The target is a NIPSNAP domain-containing protein from Chloroflexota, or possibly one domain of it: MAIVERRIFYGKVGKRHLLIAQMRELDGLFQQFRIPFKTRLMSDFNSGSTDRIIFETEYDNPGDLEAAEAGGFSNPEAEQTFSQWSAKLNDLILYAEVNHWQNQD

The starting binder is a 117-residue nanobody: QVQLVESGGGLVQAGDSLRLSCAASGRTSSIKYLGWFRQAPGKERERVASIGRLIGLTDYADSVKGRFTISRDNAKRTLYLQMNTLKPEDTAVYYCAASTYRGRDYWGQGTQVTVSS

Modelled complex:
């Protein structure tokens, strides 16, 4: 059953391009460490909040989670790399919101 | 399959600091988020602070922003809550919690924090 985690990042003024690049880097880290989550990156379009972006991850429970647990979730190098990635994010955003959804299809 | 054990609670005076610890063991690679919750008598349990295991964004309840700091030590598998400038309103049982990618929540037994005026 598919779970979607939606993160809404509220970017600092003038940082939109950097925030988009940072999120593309995150997608690359999932691939690098064999975390088989589907990703979607969207930026606000014409809603009056141009510094807001959405990053979603989607995974099947249990299939994708079993693969991730056998791979990147157990890898100490992944933990370090994600931590370094996370530290850079603070310079780009004001705050973030997280929602969790279960796909009903 | 995740065990959480809190420590560091106690009786302190307003303005004091206190550091809570939570040792995590078992299948810790399945953890998505770690956090601290609290419950005062007759009130609903409320989130105090949380941190992601991979994406390490922190989030704090408004009532504790600037006073409390959540952190973790990956090598020790330990979550911390540094509580500064404590107020009587912070009196509660504090719970360590873990949320997994599989949709399961794990809770510690809780540690009492009492802040006298």
């Amino acid at each position: 059953m598919a779970i979607v985690e939606r993160r809404i990042f509220y970017g600092k003024v003038g940082k939109r391009h950097l925030l988009i690049a940072q999120m593309r880097e995150l997608d690359g880290l999932f691939q690098q460490f064999r975390i088989p989550f589907k990703t979607r990156l969207m930026s606000d379009f014409n809603s009056g909040s141009t510094d807001r972006i959405i990053f979603e991850t989607e995974y099947d429970n249990p299939g994708d989670l079993e693969a991730a647990e056998a791979g990147g979730f157990s890898n100490p190098e992944a933990e370090q790399t994600f931590s370094q990635w996370s530290a850079k994010l603070n310079d780009l955003i004001l705050y973030a919101e997280v929602n969790h959804w279960q796909n009903q299809d | 399959q995740v065990q959480l054990v809190e420590s560091g609670g106690g009786l302190v005076q307003a303005g004091d600091s206190l550091r809570l610890s939570c040792a995590a063991s078992g299948r810790t690679s399945s953890i998505k988020y770690l956090g601290w919750f609290r419950q005062a008598p007759g009130k609903e349990r409320e989130r105090v602070a949380s941190i992601g295991r991979l994406i390490g964004l922190t989030d704090y309840a408004d009532s504790v922003k600037g006073r409390f700091t959540i952190s973790r030590d990956n090598a020790k598998r330990t979550l911390y809550l540094q509580m500064n400038t404590l107020k009587p309103e912070d009196t509660a049982v504090y719970y360590c919690a873990a949320s997994t990618y599989r949709g399961r929540d794990y809770w510690g037994q809780g540690t009492q924090v009492t802040v006298s005026s």

The site combines target helices, carrying residues such as Leu65, Glu69, Phe73 and Trp85, with strands carrying Glu5, Arg7, Phe9 and Tyr59. All three of the nanobody's binding loops, CDR1 to CDR3, reach this surface. Numbering runs sequentially along each chain and follows no antibody scheme. Every structure and effect on binding here is a computer model's judgment, not a measurement. Each variant is built on and compared with the current lead, initially the starting binder.

## Variant 1: position 101

The edit is leucine in place of Tyr101 in CDR3. The tyrosine rests against the target's Phe37, Tyr59, Leu65 and Phe73, and makes a backbone hydrogen bond with that Tyr59. Predicted affinity falls. Leucine touches only the target's Glu69 and Phe73, so the smaller side chain probably fills this hydrophobic patch less well.

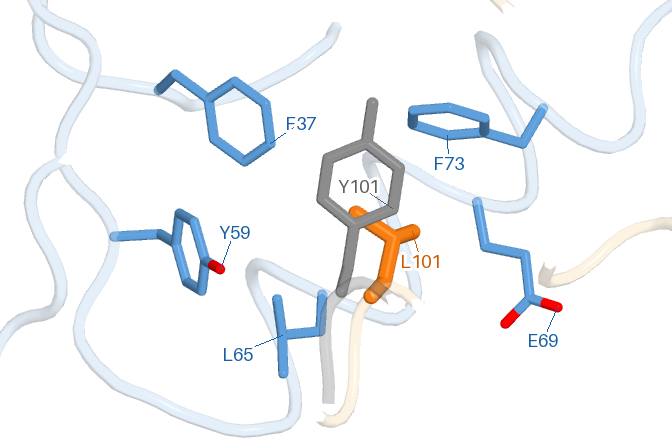
Leucine in place of Tyr101 near target Phe37, Tyr59, Leu65 and Phe73, with the old side chain gray, the new one orange and the target blue. Only one of the repeated predictions is pictured each time, with dashes for its possible hydrogen bonds; the text counts only contacts that most of the models share.

## Variant 2: positions 56 and 101

This variant has arginine in place of Gly56, whose backbone hydrogen-bonds to the target's Ser86, and phenylalanine in place of Tyr101 on the hydrophobic patch. It comes out far behind in the prediction, with no reliable binding geometry. Arginine may crowd a spot suited to glycine, or the tyrosine hydroxyl may matter; the pair cannot separate these possibilities.

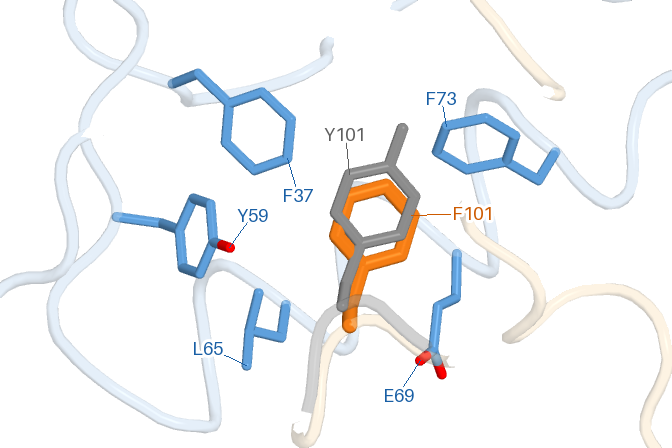
Phenylalanine in place of Tyr101, with target Phe37, Tyr59, Leu65 and Phe73.

## Variant 3: position 101

Here the only edit is alanine in place of Tyr101, removing the ring that meets the target's Phe37, Tyr59, Leu65 and Phe73. Predicted affinity falls sharply, and the model cannot place the binder with confidence. A methyl group presumably leaves most of the patch uncovered, suggesting that this ring anchors the complex.

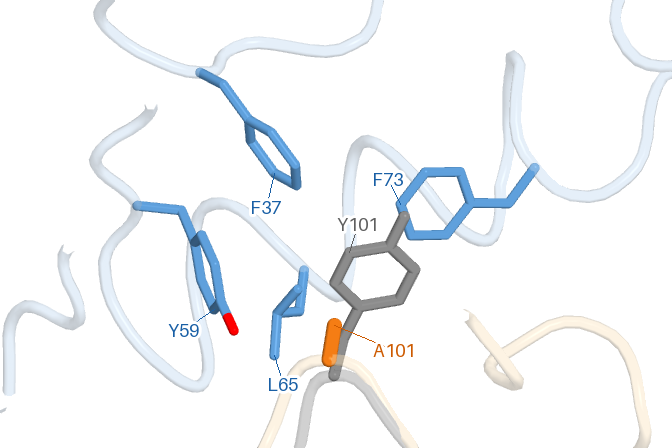
Alanine in place of Tyr101, laid onto the earlier design's pose, with target Phe37, Tyr59, Leu65 and Phe73.

## Variant 4: positions 30 and 54

The edits are arginine in place of Ser30, which grazes the target's Glu69, and tyrosine in place of Leu54, which lies against the target's Phe73 and Phe82. The variant lands far behind in the prediction, its docking uncertain. Tyrosine may be too bulky or polar beside those rings, though arginine could also contribute.

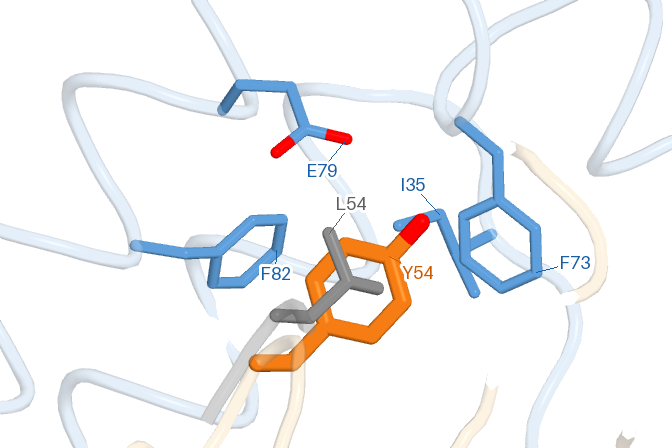
Tyrosine in place of Leu54, with target Ile35, Phe73, Glu79 and Phe82.

## Variant 5: position 101

With serine in place of Tyr101, a small polar group faces the patch around the target's Phe37 and Leu65. Predicted affinity falls steeply, and no dependable pose emerges. Serine retains a hydroxyl, but it apparently cannot substitute for the ring's reach and nonpolar surface.

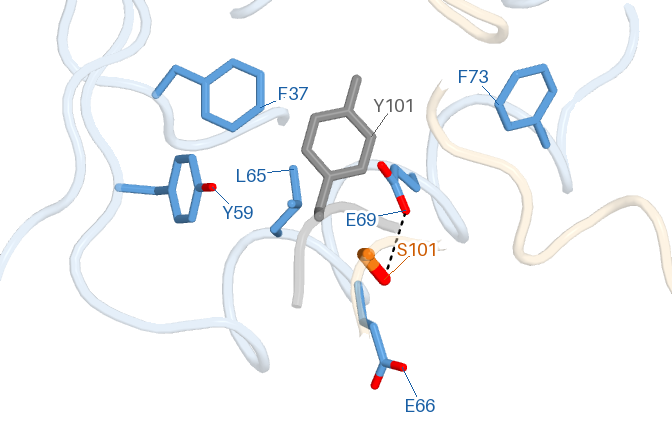
Serine in place of Tyr101, with target Phe37, Tyr59, Leu65 and Phe73.

## Variant 6: positions 29 and 102

This variant carries glutamine in place of Ser29, which touches the target's Phe73, and lysine in place of Arg102, which lies on the target's Leu65 and forms a salt bridge with Glu69. It comes out behind in the prediction. Glutamine only skims the target, while lysine pairs with the target's Glu66 instead. Keeping the charge thus does not keep the contacts, though either edit could cause the loss.

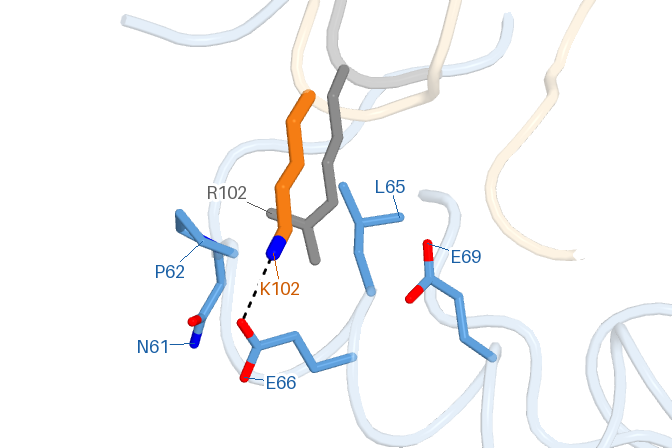
Lysine in place of Arg102, with target Leu65, Glu66 and Glu69.

## Variant 7: positions 53 and 102

Next come isoleucine in place of Arg53 and leucine in place of Arg102. Arg53 hydrogen-bonds to the target's Phe73 backbone and pairs with Glu79; Arg102 pairs with the target's Glu69. Predicted affinity falls a long way, leaving the binder's placement unresolved. Removing two positive partners of an acidic surface is a plausible cause, with each edit's share unknown.

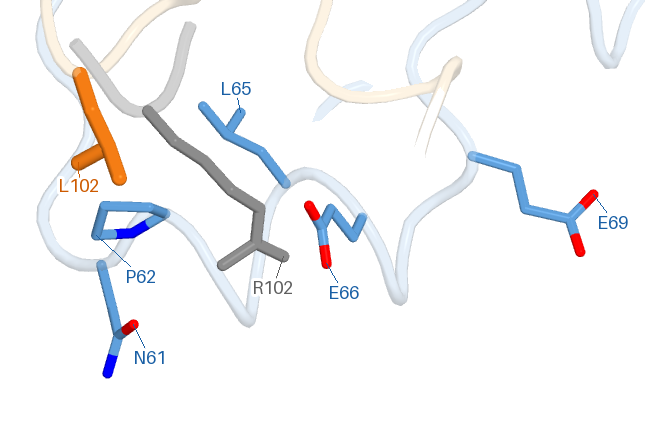
Leucine in place of Arg102, with target Leu65, Glu66 and Glu69.

## Variant 8: positions 27 and 101

The edits are leucine in place of Arg27, which just brushes the target's Glu69, and threonine in place of Tyr101 on the hydrophobic patch. In the prediction this variant is far behind and lacks a trustworthy pose. Threonine's short side chain is the likelier cause, given the alanine and serine results, but Leu27 is not tested alone.

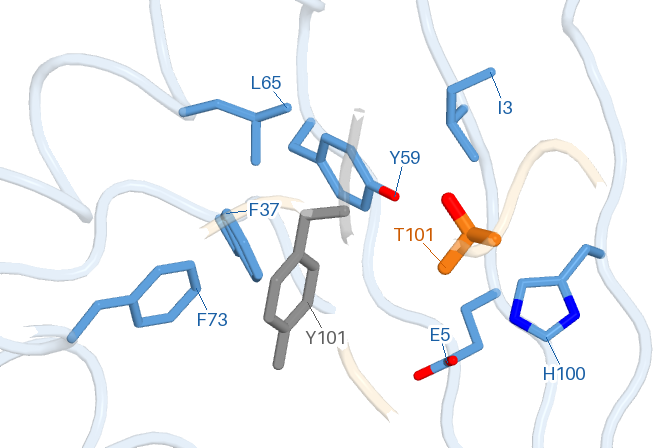
Threonine in place of Tyr101, laid onto the earlier design's pose, with target Phe37, Tyr59, Leu65 and Phe73.

## Variant 9: positions 101 and 102

Two CDR3 neighbors change: glutamine in place of Tyr101 and methionine in place of Arg102. Both original residues touch the target's Leu65, and the arginine also pairs with Glu69. Predicted affinity falls heavily, with no convincing arrangement of the chains. Losing ring and charge together probably deprives CDR3 of most of its hold.

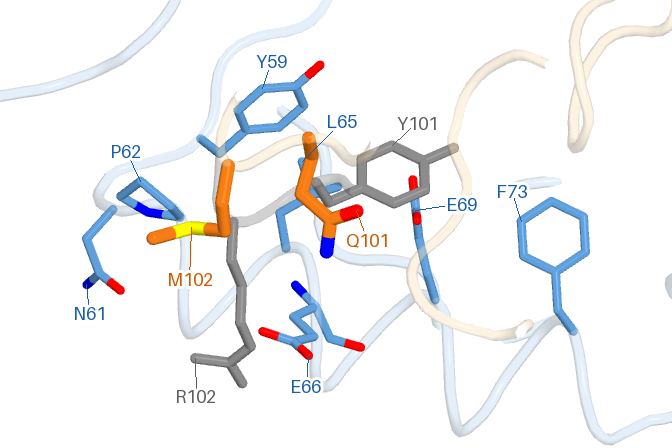
Glutamine in place of Tyr101 and methionine in place of Arg102, with target Tyr59, Leu65, Glu69 and Phe73.

## Variant 10: positions 33 and 101

This variant combines aspartate in place of Tyr33, a hydrogen-bond partner of the target's Arg7, with leucine in place of Tyr101 on the patch. It comes out behind in the prediction. Aspartate sits near the target's like-charged Glu5, and leucine reaches the target's Tyr59, Leu65 and Phe73 but misses Phe37. Since leucine alone already lowers predicted affinity, any added cost from repulsion is unclear.

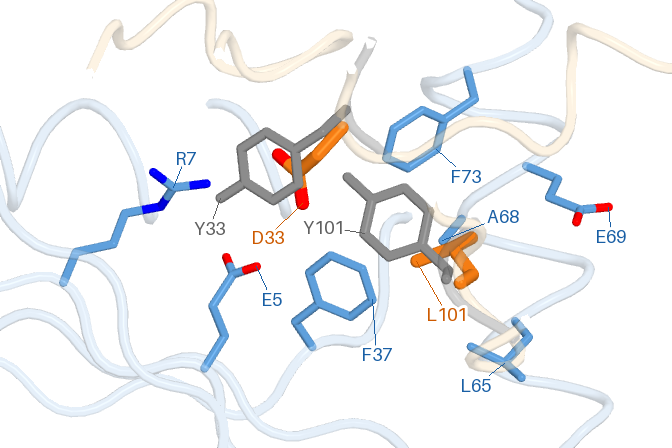
Leucine in place of Tyr101 and aspartate in place of Tyr33, with target Glu5, Arg7, Phe37, Leu65 and Phe73.

## Variant 11: positions 53 and 56

The edits are leucine in place of Arg53, partner of the target's Phe73 backbone and Glu79, and alanine in place of Gly56, partner of the target's Ser86. Predicted affinity holds about steady, and the current lead stays. Leu53 makes no lasting contact, while Ala56 keeps the backbone hydrogen bond. Arg53 therefore looks dispensable here, although new packing by the binder's Leu54 and Leu57 may be compensating.

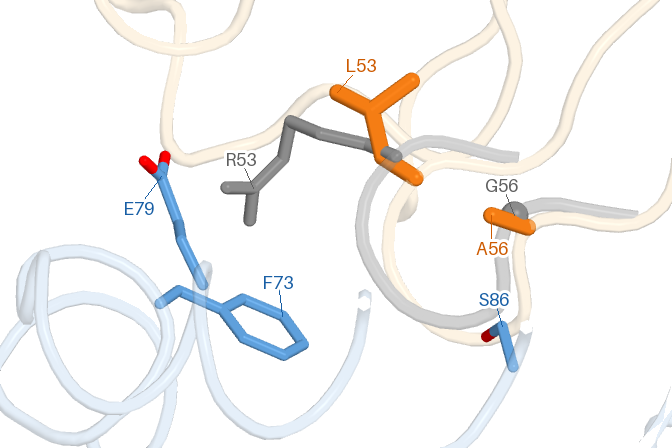
Alanine in place of Gly56 and leucine in place of Arg53, with target Phe73, Glu79 and Ser86.

## Variant 12: position 30

Now arginine in place of Ser30, at the edge of the target's Glu69, appears alone. The variant comes out level in the prediction and is not carried forward. Arginine forms a salt bridge with that glutamate, but the binder's Arg53 and Arg102 each lose a contact, perhaps offsetting it. This result points to Tyr54 as the likelier problem in variant 4.

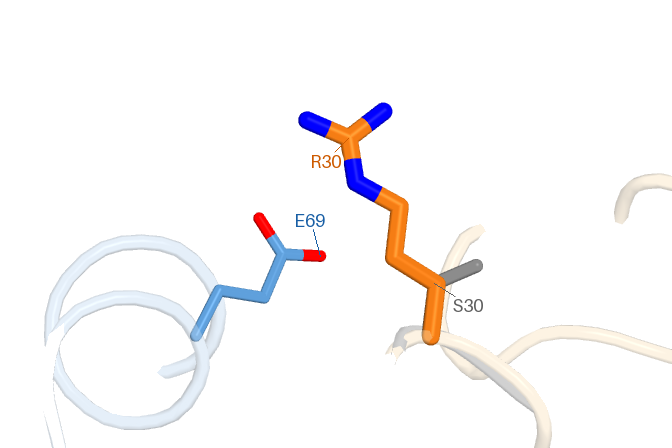
Arginine in place of Ser30, with target Glu69.

## Variant 13: positions 32 and 101

Here there is asparagine in place of Lys32, which pairs with the target's Glu5 and hydrogen-bonds to His100, and valine in place of Tyr101 on the patch. Predicted affinity falls sharply, and the pose is uncertain. Valine is probably too short despite being hydrophobic, and losing the lysine's charge may add to the cost.

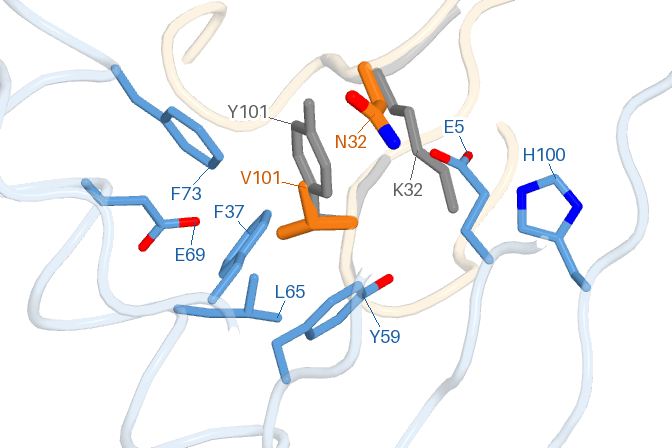
Valine in place of Tyr101 and asparagine in place of Lys32, laid onto the earlier design's pose, with target Glu5, Phe37, Tyr59 and His100.

## Variant 14: positions 53 and 54

The edits are lysine in place of Arg53, opposite the target's Glu79, and threonine in place of Leu54, against the target's Phe73 and Phe82. The pair comes out far behind in the prediction, without a settled binding mode. Since variant 11 tolerates losing Arg53, suspicion falls on threonine, which offers the aromatic rings less nonpolar surface.

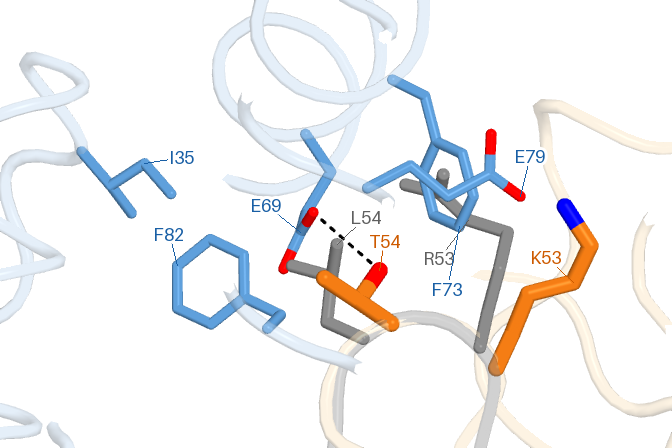
Threonine in place of Leu54 and lysine in place of Arg53, with target Ile35, Phe73, Glu79 and Phe82.

## Variant 15: position 57

The edit is phenylalanine in place of Leu57, a CDR2 residue resting on the target's Phe9 and Leu89. Predicted affinity rises, and this variant becomes the current lead. The ring keeps both contacts and adds the target's Arg7 and Trp85, probably filling the hollow more completely. The binder's Asp59 also gains a salt bridge with that Arg7, although its Gly56 loses the hydrogen bond to the target's Ser86.

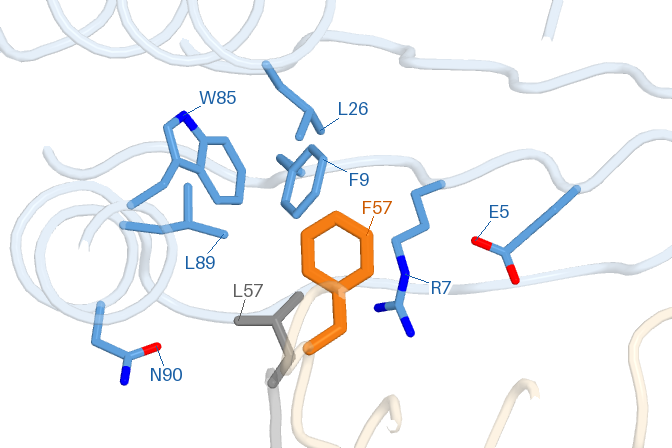
Phenylalanine in place of Leu57, with target Arg7, Phe9, Trp85 and Leu89.

## Variant 16: positions 52 and 105

With Phe57 retained, the edits are histidine in place of Gly52 in CDR2 and tyrosine in place of Asp105 in CDR3. Neither original residue makes steady contact with the target. The variant comes out far ahead in the prediction and becomes the current lead.

His52 only grazes the target's Glu5 and Tyr105 makes no lasting contact, so their own contacts do not explain the gain. The binder's Ser29 and Ser30 now rest on the target's Glu69, with Ser29 hydrogen-bonding to its backbone. Altered loop shape, or less negative charge near an acidic surface, might contribute, but neither edit can be credited alone.

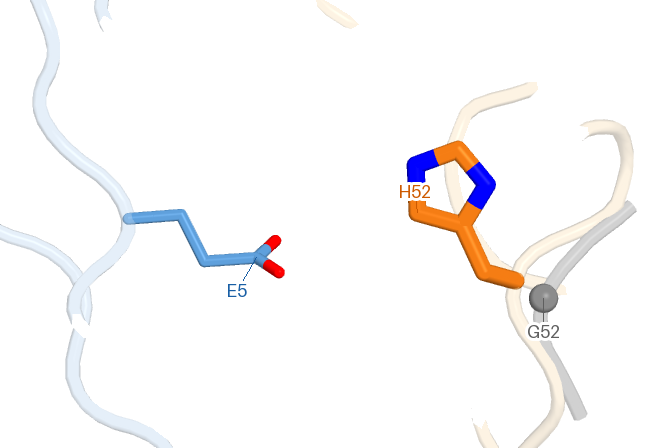
Histidine in place of Gly52, with target Glu5.

## Variant 17: positions 29 and 59

The edits are tyrosine in place of Ser29, which nestles against the target's Glu69, Phe73 and Ser74, and serine in place of the binder's Asp59, which pairs with the target's Arg7. Predicted affinity falls far below the current lead's. Tyr29 lies on the target's Glu66 and Ala70 instead, Ser59 makes no steady contact, and neighboring contacts rearrange. The bulky ring may displace CDR1, and the lost salt bridge may also matter.

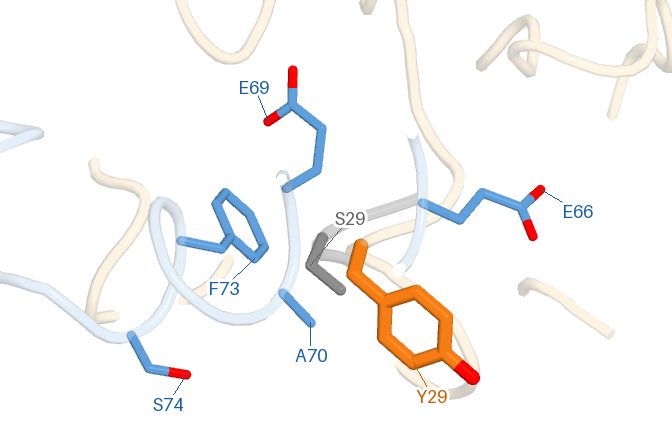
Tyrosine in place of Ser29, with target Glu66, Glu69, Ala70, Phe73 and Ser74.

## Variant 18: positions 54 and 58

This variant has phenylalanine in place of Leu54, which sits against the target's Ile35, Phe73 and Phe82, and arginine in place of Thr58, which lightly touches the target's Arg7 and Asn90. It comes out far behind in the prediction. Phe54 adds the target's Gly72 and Ala78, but the binder's Arg27 and Ser29 lose their hold on the target's Glu69. The larger ring may push CDR1 away, or Arg58, though still only grazing the target's Arg7, may be repelled by it.

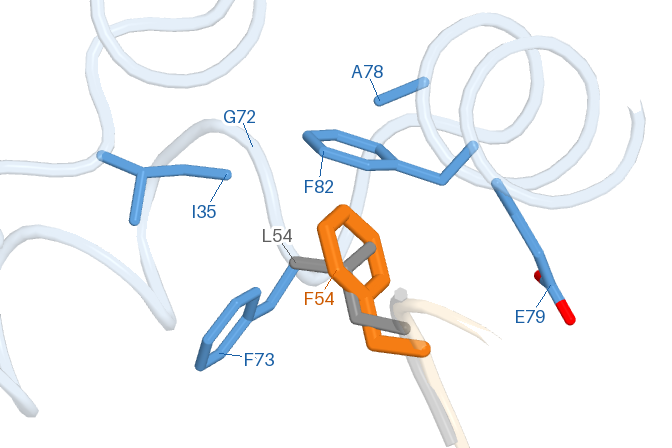
Phenylalanine in place of Leu54, with target Ile35, Gly72, Phe73, Ala78 and Phe82.

## What the predictions favor

The best design is variant 16, which carries His52, Phe57 and Tyr105: QVQLVESGGGLVQAGDSLRLSCAASGRTSSIKYLGWFRQAPGKERERVASIHRLIGFTDYADSVKGRFTISRDNAKRTLYLQMNTLKPEDTAVYYCAASTYRGRYYWGQGTQVTVSS

It comes out far ahead of the starting binder in the prediction, with a confidently modelled interface.

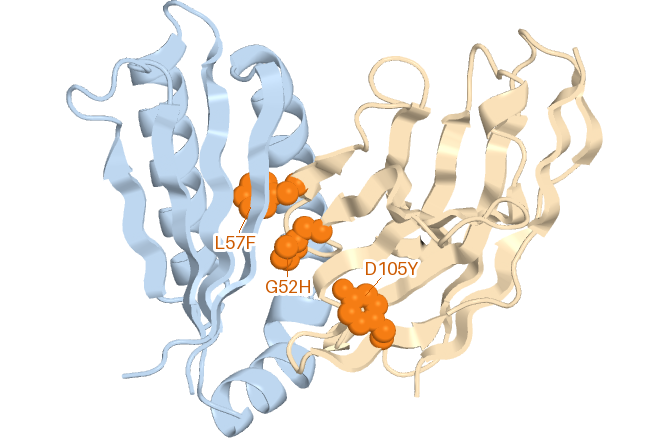
The final complex, with the target pale blue, the binder pale orange and side chains that differ from the start as orange spheres.

The predictions favor large aromatic side chains at two binder positions. Tyr101 covers the target's Phe37, Tyr59, Leu65 and Phe73, while Phe57 fits among the target's Arg7, Phe9, Met23, Leu26, Trp85 and Leu89. Between them, the binder's Leu54 and Ile55 supply aliphatic packing. Position 54 seems to want leucine's size, since every variant changing it loses predicted affinity, though always alongside a second edit.

Around this core, the favored design matches the target's charges: binder Lys32 meets Glu5, binder Arg27 and Arg102 meet Glu69, and binder Asp59 meets Arg7. A small serine at binder position 29 fits closely against the helix. His52 and Tyr105 are favored as a pair, for reasons that remain uncertain.

The predictions argue most clearly against shrinking Tyr101, and more tentatively against bulk at positions 29 and 54 or replacing Arg102. Extra contacts are no guarantee either: a new salt bridge or a larger ring can arrive with no gain in predicted affinity when contacts elsewhere are lost.